Engineer: A lysine on one strand of our target, a Cupin 2 conserved barrel domain-containing protein from Alphaproteobacteria, faces both chains of an antibody Fv.

The target is: MEATIISLKPLSGNFPKISRPGLSIYEVVPVSAGQPFKLEIFDLSGPMTPHYHKIQSHLITVLEGYLEVLTTEKEPLLLGPLESITIVPGVIHNIKSVGNVVRFSSLASPAFDYPEDVYSPETPSSGSELV

The starting Fv is: VH: DVQLQESGPSLVKPSQTLSLTCSVTGDSVARKSWSWIRKFPGNRLEYMGYVVKKGVTVYNPSLKSRISITRDTSKNQYYLDLNSVTTEDTATYYCANKQLEYWGQGTLVTVSA VL: DIVLTQSPATLSVTPGNSVSLSCRASQSVSFLLHWYQQKSHESPRLLIKYATTRMSGIPSRFRGRGRGTRFRLSINSVETEDFGMYFCQQSFADPLTFGGGTKLEIK

A model of the two together, with the target as the first chain:
């Protein structure tokens, strides 16, 4: 059984899975590869939307630029190149670029495709919704 | 106990550069993110920009060609430079942390010939 | 830019009565909306972060609620020290922006 080499060189030759203003996502190890994880490269300019997962964990590693990570439990964290954070199930989080576009990897396990296992948070207090 | 204090001129002539200093005590300029805010006559607030702990700056696009936020971590200070001011830049200027939990007392800067 | 529209612009109230201030965002900011109070001759003071979380030392008569594009700040039984300006501010997207403010004044 031979090892499969996956390198960033194919990104320059491959089109992104998703490309829209402020977000490009490149597959490195897709869900269809049958591995117990997926690996994607993101180019992000601006914020994503707060969400959480019930099953999936992510390891996010910044490659270029700066990423701000907000969880409701802590002060916002700033990640620069080669810094990482693990997002575990149940943790409400959001991410955004700081300054210019940020490039980061996301290793996710189990391997689910968006929007599987992605949930929008409730307001921090359910009683605050009343008029 | 975090304290911020603005210092600089109260009167600046049109076309000059407005330069302000924020002196920080009780926290580290090098290890946190810091911002400048201004309040115009008529009570409108504008978030001018911020610098994060790694030195990356984010500016309000309305000011991007004129604004500079810099730091001197050895003095525990950070600075605002606003170039080419007009009378429309007359405002009370505040320094604050990025999350706006701690504010300086504010300094009124008048731009007048 | 995300525009925050506060209403009413001015709210006159007799101490002891309750009020509710509105902030609407031009697009969703999720829960990343914060409330500030500014009294005459003072710096702004953070009251509520993340739509609903009161800062330490803020009286329980202040209550924030909302999510997405619609937010309110309630002040139950207004006290004389509560008069002044109130601003909302979003931290979802750069540039960070404030609402136009609501002036709370004595009737």
């Amino acid at each position: 059984m031979e090892a499969t080499i996956i390198s960033l060189k194919p990104l320059s030759g491959n089109f992104p899975k998703i490309s829209r203003p402020g977000l490009s996502i490149y597959e490195v190890v897709p869900v269809s590869a049958g591995q117990p994880f997926k690996l994607e490269i993101f180019d992000l300019s601006g914020p994503m939307t707060p969400h959480y997962h019930k099953i999936q964990s992510h390891l996010i590693t910044v490659l270029e630029g700066y990423l701000e990570v907000l969880t409701t439990e802590k002060e916002p964290l700033l990640l620069g190149p080669l810094e990482s954070i693990t997002i575990v199930p149940g943790v409400i989080h959001n991410i955004k670029s700081v300054g210019n576009v940020v490039r980061f990897s996301s290793l996710a396990s189990p391997a689910f495709d968006y929007p599987e296992d992605v949930y929008s948070p409730e307001t921090p207090s359910s009683g605050s919704e009343l008029v | 106990d975090v304290q911020l204090q603005e210092s600089g001129p109260s009167l600046v002539k049109p076309s000059q550069t407005l330069s302000l200093t924020c002196s920080v005590t009780g926290d580290s300029v090098a290890r946190k993110s810091w911002s400048w805010i201004r309040k115009f006559p008529g009570n409108r607030l504008e978030y001018m920009g911020y610098v994060v702990k790694k030195g990356v700056t984010v500016y309000n696009p309305s000011l991007k060609s004129r604004i500079s936020i810099t730091r001197d971590t050895s003095k525990n200070q950070y600075y605002l430079d606003l170039n080419s001011v007009t009378t429309e830049d007359t405002a009370t200027y505040y320094c604050a942390n990025k999350q706006l939990e701690y504010w300086g007392q504010g300094t009124l800067v008048t731009v007048s010939a | 830019d995300i525009v925050l529209t506060q209403s009413p612009a001015t709210l006159s109230v007799t101490p002891g009565n309750s009020v509710s201030l509105s902030c609407r965002a031009s697009q969703s900011v999720s829960f990343l909306l914060h409330w500030y109070q500014q009294k005459s001759h003072e710096s702004p003071r953070l009251l509520i972060k993340y739509a609903t979380t009161r800062m330490s030392g803020i009286p329980s008569r202040f209550r924030g609620r909302g999510r997405g594009t619609r937010f309110r700040l309630s002040i139950n039984s207004v006290e004389t020290e509560d008069f002044g300006m109130y601003f909302c501010q979003q931290s979802f997207a750069d540039p960070l922006t404030f609402g136009g403010g609501t002036k709370l004044e004595i009737k």

How should I read the candidates?

Analyst: All structures and binding outcomes here are computed by a model, not measured. H: and L: mark the binder's heavy and light chains, target residues have no prefix, and numbering is sequential along each chain. That lysine, K96, forms a salt bridge with L:D94. Each candidate is compared with the working design, the best so far.

Engineer: What happens with H:K98Y/L:T52S?

Analyst: The pair is predicted to be very harmful. In CDR-H3, H:K98 pairs with E68 despite lying near the like-charged K96, while L:T52 only grazes the target. The candidate has no reliable pose. Losing the salt bridge is a plausible cause, though neither mutation is isolated.

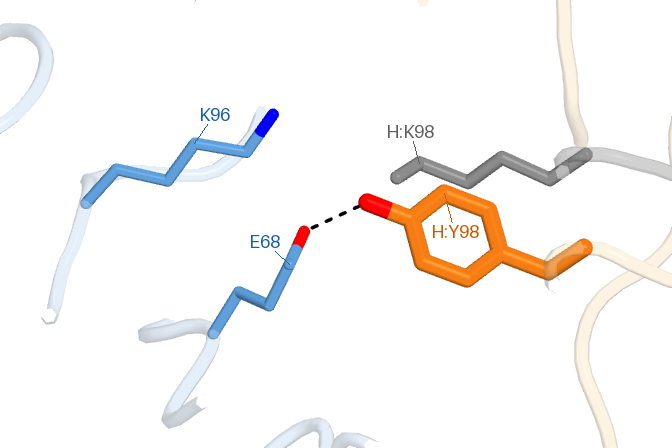
H:K98Y near E68 and K96, with the old side chain gray, the new one orange and target residues blue. Only one of the repeated predictions is pictured each time, with dashes for its possible hydrogen bonds; only those that persist from model to model count as bonds in the text.

Engineer: And H:V52L/H:E101Y/L:F31K/L:L96N?

Analyst: That candidate is far less likely to bind, by the model, which cannot place it confidently. L:F31 in CDR-L1 lies against P50, I92, P121 and P124, a nonpolar patch that probably suits lysine poorly. The other mutations could contribute, particularly where H:V52 meets L78 and V98.

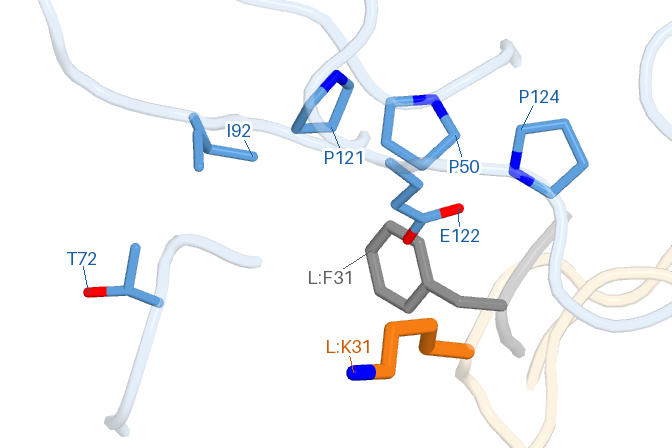
L:F31K beside P50, I92, P121 and P124.

Engineer: What about H:E101I/L:T52G?

Analyst: This is predicted to be helpful and becomes the working design. H:E101 sits near E75, and isoleucine makes no lasting contact, so it may simply relieve repulsion. Glycine in CDR-L2 still only brushes the target, but L:Y50 gains packing on T72, and the L:G66 backbone hydrogen-bonds to T123.

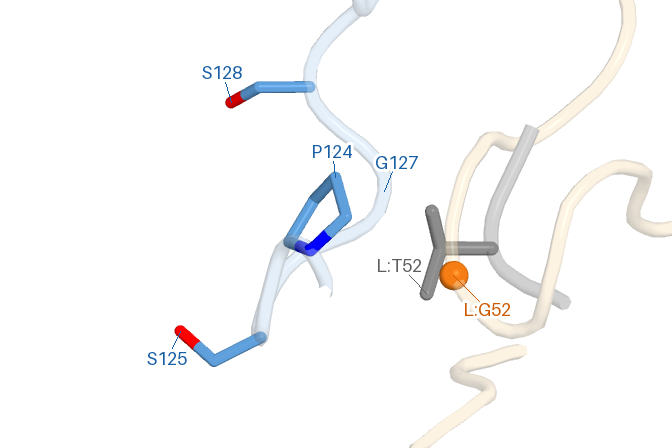
L:T52G near P124, S125 and S128.

Engineer: How does H:S33R/H:K54Y/H:V58I/L:A93S fare?

Analyst: By the model, it is less likely to bind. H:R33 gains a salt bridge with E68, and H:Y54 keeps Y66 while adding L78, G80 and a hydrogen bond to E83. The other two retain their partners. H:Q99 loses P76, but the contacts do not clearly explain the decline.

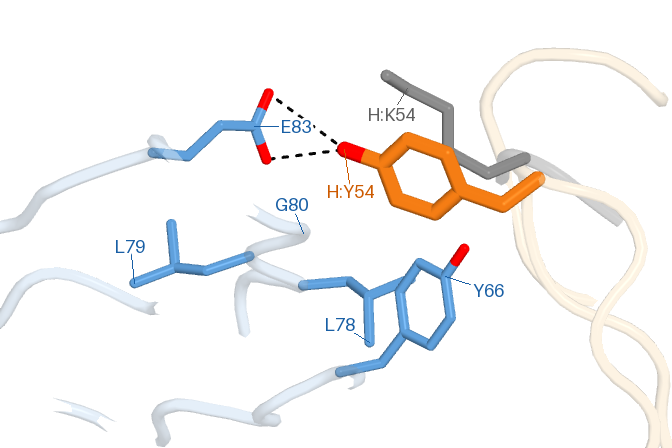
H:K54Y among Y66, L78, G80 and E83.

Engineer: What does L:F31H/L:S91G do?

Analyst: It is predicted to be strongly harmful. Phenylalanine covers P50, T72, I92 and P121, whereas the more polar histidine just skims T72. In CDR-L3, the backbone hydrogen bond from L:S91 to K96 disappears. The pose shifts and L:Y50 loses T72, suggesting that one or both original residues help seat the light chain.

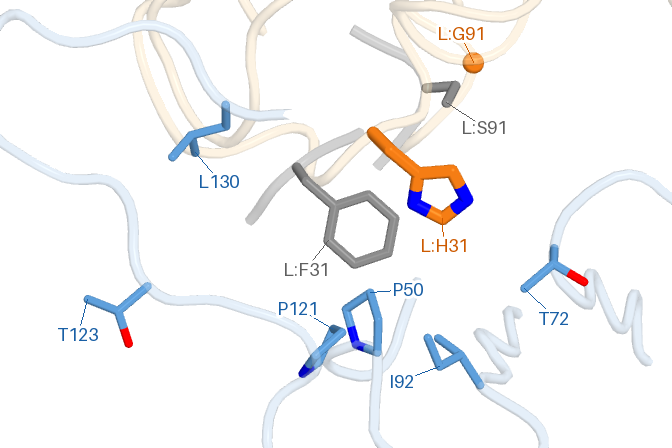
L:F31H/L:S91G with P50, T72, I92 and P121.

Engineer: And H:Y50K/H:Q99S?

Analyst: Binding is much less likely, by the model. The shorter serine gives up H:Q99's packing on P76, and the new lysine scarcely reaches E68 and V98. H:K54 also leaves Y66. A new hydrogen bond from H:K98 to the P76 backbone apparently cannot compensate.

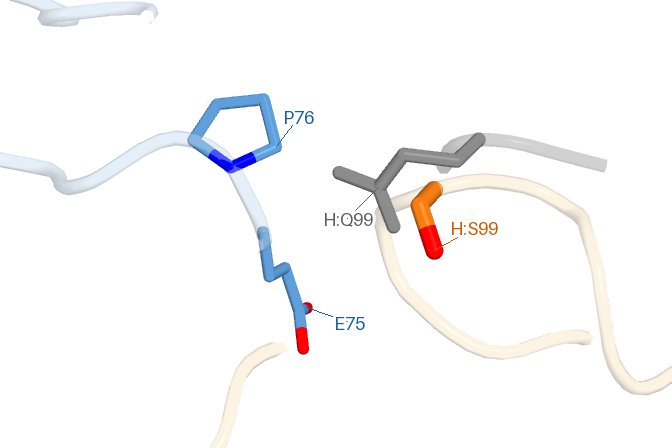
H:Q99S beside E75 and P76.

Engineer: How about L:S30I/L:D94N?

Analyst: These mutations are predicted to be very harmful, and no dependable pose emerges. L:S30 rests on P50 in the working design, and L:D94 pairs with K96. Neutral asparagine cannot keep that salt bridge, though the bulkier isoleucine may also matter.

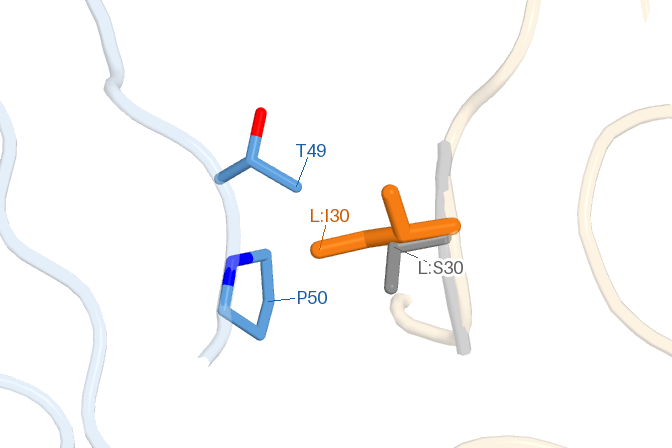
L:S30I, laid onto the earlier design's pose, near T49 and P50.

Engineer: What comes of L:S91Y/L:F92L?

Analyst: The pair is predicted to be harmless but brings no gain, so it is not kept. L:Y91 trades the backbone hydrogen bond to K96 for packing on L70, and leucine preserves the nonpolar contact with P47. Elsewhere, H:K53 pairs with E83 and L:G52 hydrogen-bonds to S126.

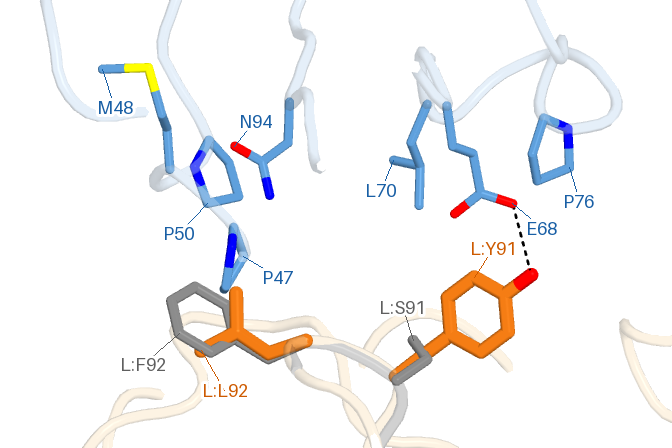
L:S91Y/L:F92L with P47, L70 and N94.

Engineer: And H:K53R/H:Q99N?

Analyst: It is about as likely to bind, by the model, so the working design stays. In CDR-H2, arginine replaces packing on L78 with a hydrogen bond to its backbone and a salt bridge to E83. Asparagine barely reaches P76, so gain and loss may cancel.

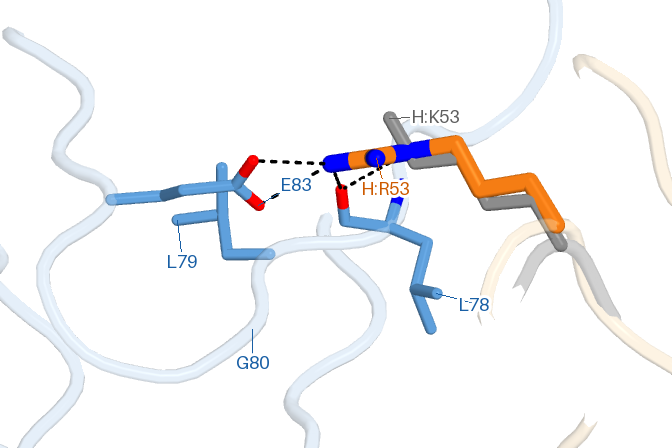
H:K53R near L78 and E83.

Engineer: What about H:K53T/L:T53V?

Analyst: This candidate is more likely to bind, by the model, and both mutations carry forward. Threonine mostly withdraws from L78, while L:V53 turns a glancing contact into packing on P124 and S125. Swapping a hydroxyl for a methyl plausibly suits the proline ring, though the credit cannot be separated.

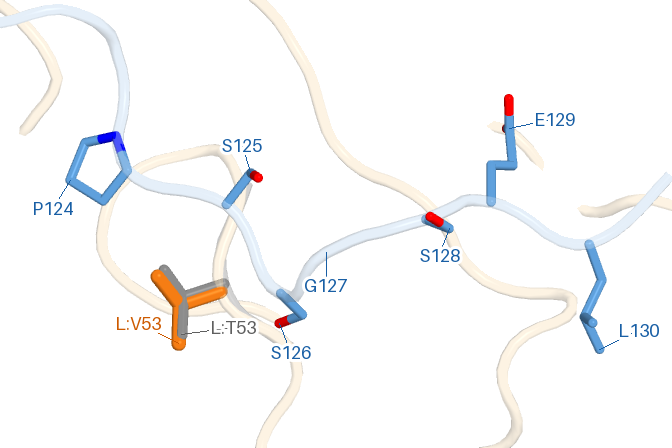
L:T53V beside P124, S125 and S126.

Engineer: How does H:K54I/H:K98R do?

Analyst: It is predicted to be severely harmful. Isoleucine keeps Y66 but loses L78 and the E83 salt bridge. Arginine still pairs with E68 near K96, yet L:D94 loses its bridge to K96, and L:F31 leaves T123. The lost charge pairs may explain the drop.

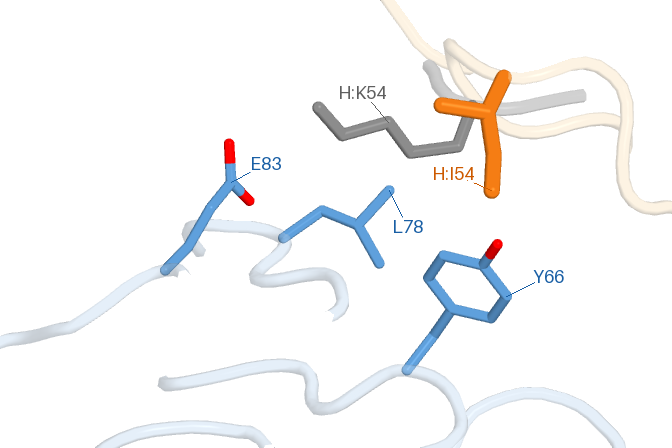
H:K54I with Y66, L78 and E83.

Engineer: And H:K54I/L:F31M/L:A51T/L:S91Y?

Analyst: By the model, it is far less likely to bind, with no trustworthy pose to inspect. It removes both the lysine that pairs with E83 and the broadly packed ring of L:F31. Those seem likelier causes than replacing L:A51 and L:S91, which only brush T123 and K96 here.

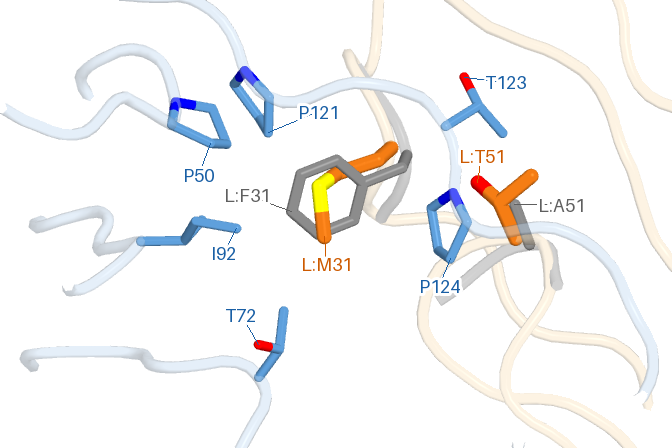
L:F31M/L:A51T near P50, T72, I92 and T123.

Engineer: What happens with H:Y50F/L:F92E?

Analyst: That is predicted to be highly harmful, leaving the pose uncertain. H:Y50 only grazes K96 and V98, while L:F92 lies on P47. A carboxylate probably suits that proline poorly, although the lost tyrosine hydroxyl could matter too.

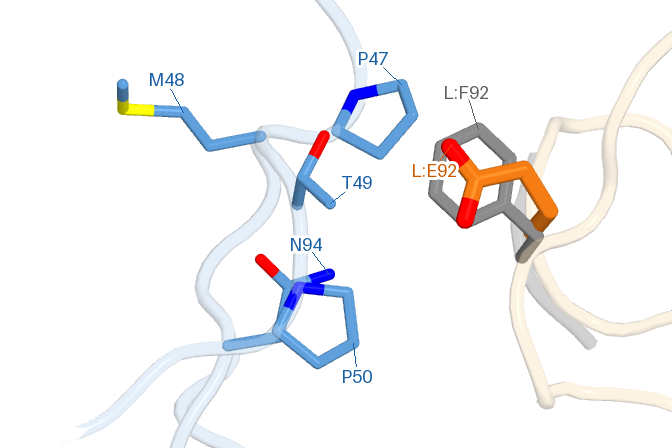
L:F92E, laid onto the earlier design's pose, near P47, T49 and P50.

Engineer: How about L:Y50V/L:G52R?

Analyst: Binding becomes less likely, by the model. Valine keeps P124 and reaches L130 but loses L70 and T72. Arginine meets T123, while glycine's backbone hydrogen bond with S126 goes. Other contacts form at L130 and V131 as those at P76 and I92 vanish, apparently a poor exchange.

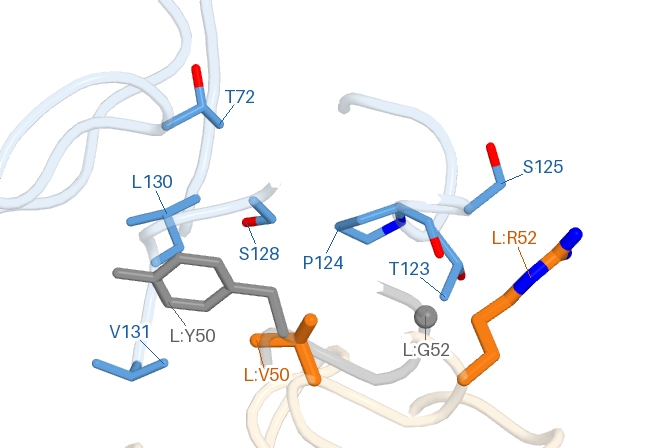
L:Y50V/L:G52R with T72, T123, P124 and L130.

Engineer: And H:T53R/H:K54Y/L:S30D/L:A51T?

Analyst: The combination is predicted to be helpful and is kept. H:R53 hydrogen-bonds to the L78 backbone and takes over the E83 salt bridge, while H:Y54 covers Y66, L78 and G80 and hydrogen-bonds to E83. L:D30 stays on P50, and L:T51 settles against T123, though L:F31 loses P121 and T123. H:R53, H:Y54 and L:T51 each appear in earlier discarded candidates, so context seems to matter, and none earns sole credit.

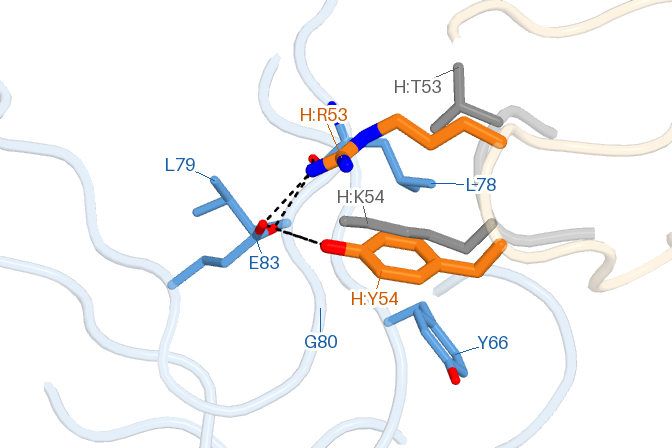
H:T53R/H:K54Y beside Y66, L78, G80 and E83.

Engineer: Which design is best overall?

Analyst: That one, which is far more likely to bind than the start, by the model, and has a confidently predicted interface. It carries H:K53R/H:K54Y/H:E101I/L:S30D/L:A51T/L:T52G/L:T53V.

Its sequence is: VH: DVQLQESGPSLVKPSQTLSLTCSVTGDSVARKSWSWIRKFPGNRLEYMGYVVRYGVTVYNPSLKSRISITRDTSKNQYYLDLNSVTTEDTATYYCANKQLIYWGQGTLVTVSA VL: DIVLTQSPATLSVTPGNSVSLSCRASQSVDFLLHWYQQKSHESPRLLIKYTGVRMSGIPSRFRGRGRGTRFRLSINSVETEDFGMYFCQQSFADPLTFGGGTKLEIK

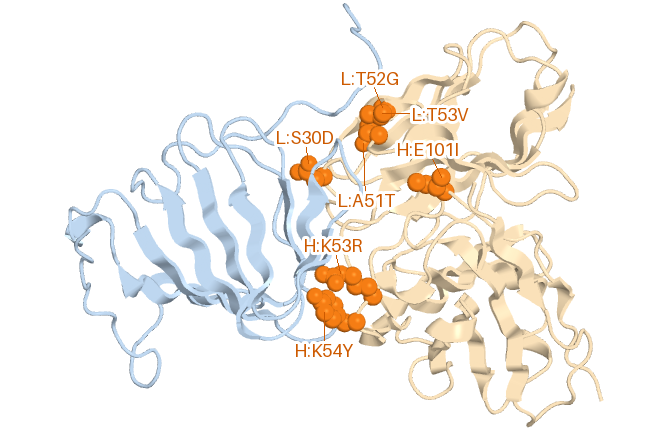
The whole final complex, with the target pale blue, the binder pale orange and side chains that differ from the start as orange spheres.

Engineer: So what does this target want from a binder?

Analyst: The predictions favor complementary charges: H:K98 at E68, L:D94 at K96, and a basic CDR-H2 residue near E83, as in H:R53 beside the aromatic H:Y54. They favor aromatic rings at L:F31 and L:Y50 over P50, L70, T72 and P124, a nonpolar side chain such as L:F92 on P47, and the reach of H:Q99 toward P76. Along T123 to S126, they favor the compact L:T51, L:G52 and L:V53, which combine packing with backbone hydrogen bonds.

Because the mutations come in groups, each preference is an inference. The predictions argue against an acid near E75, charges on the proline patches at L:F31 or L:F92, and removing a salt bridge without replacing it.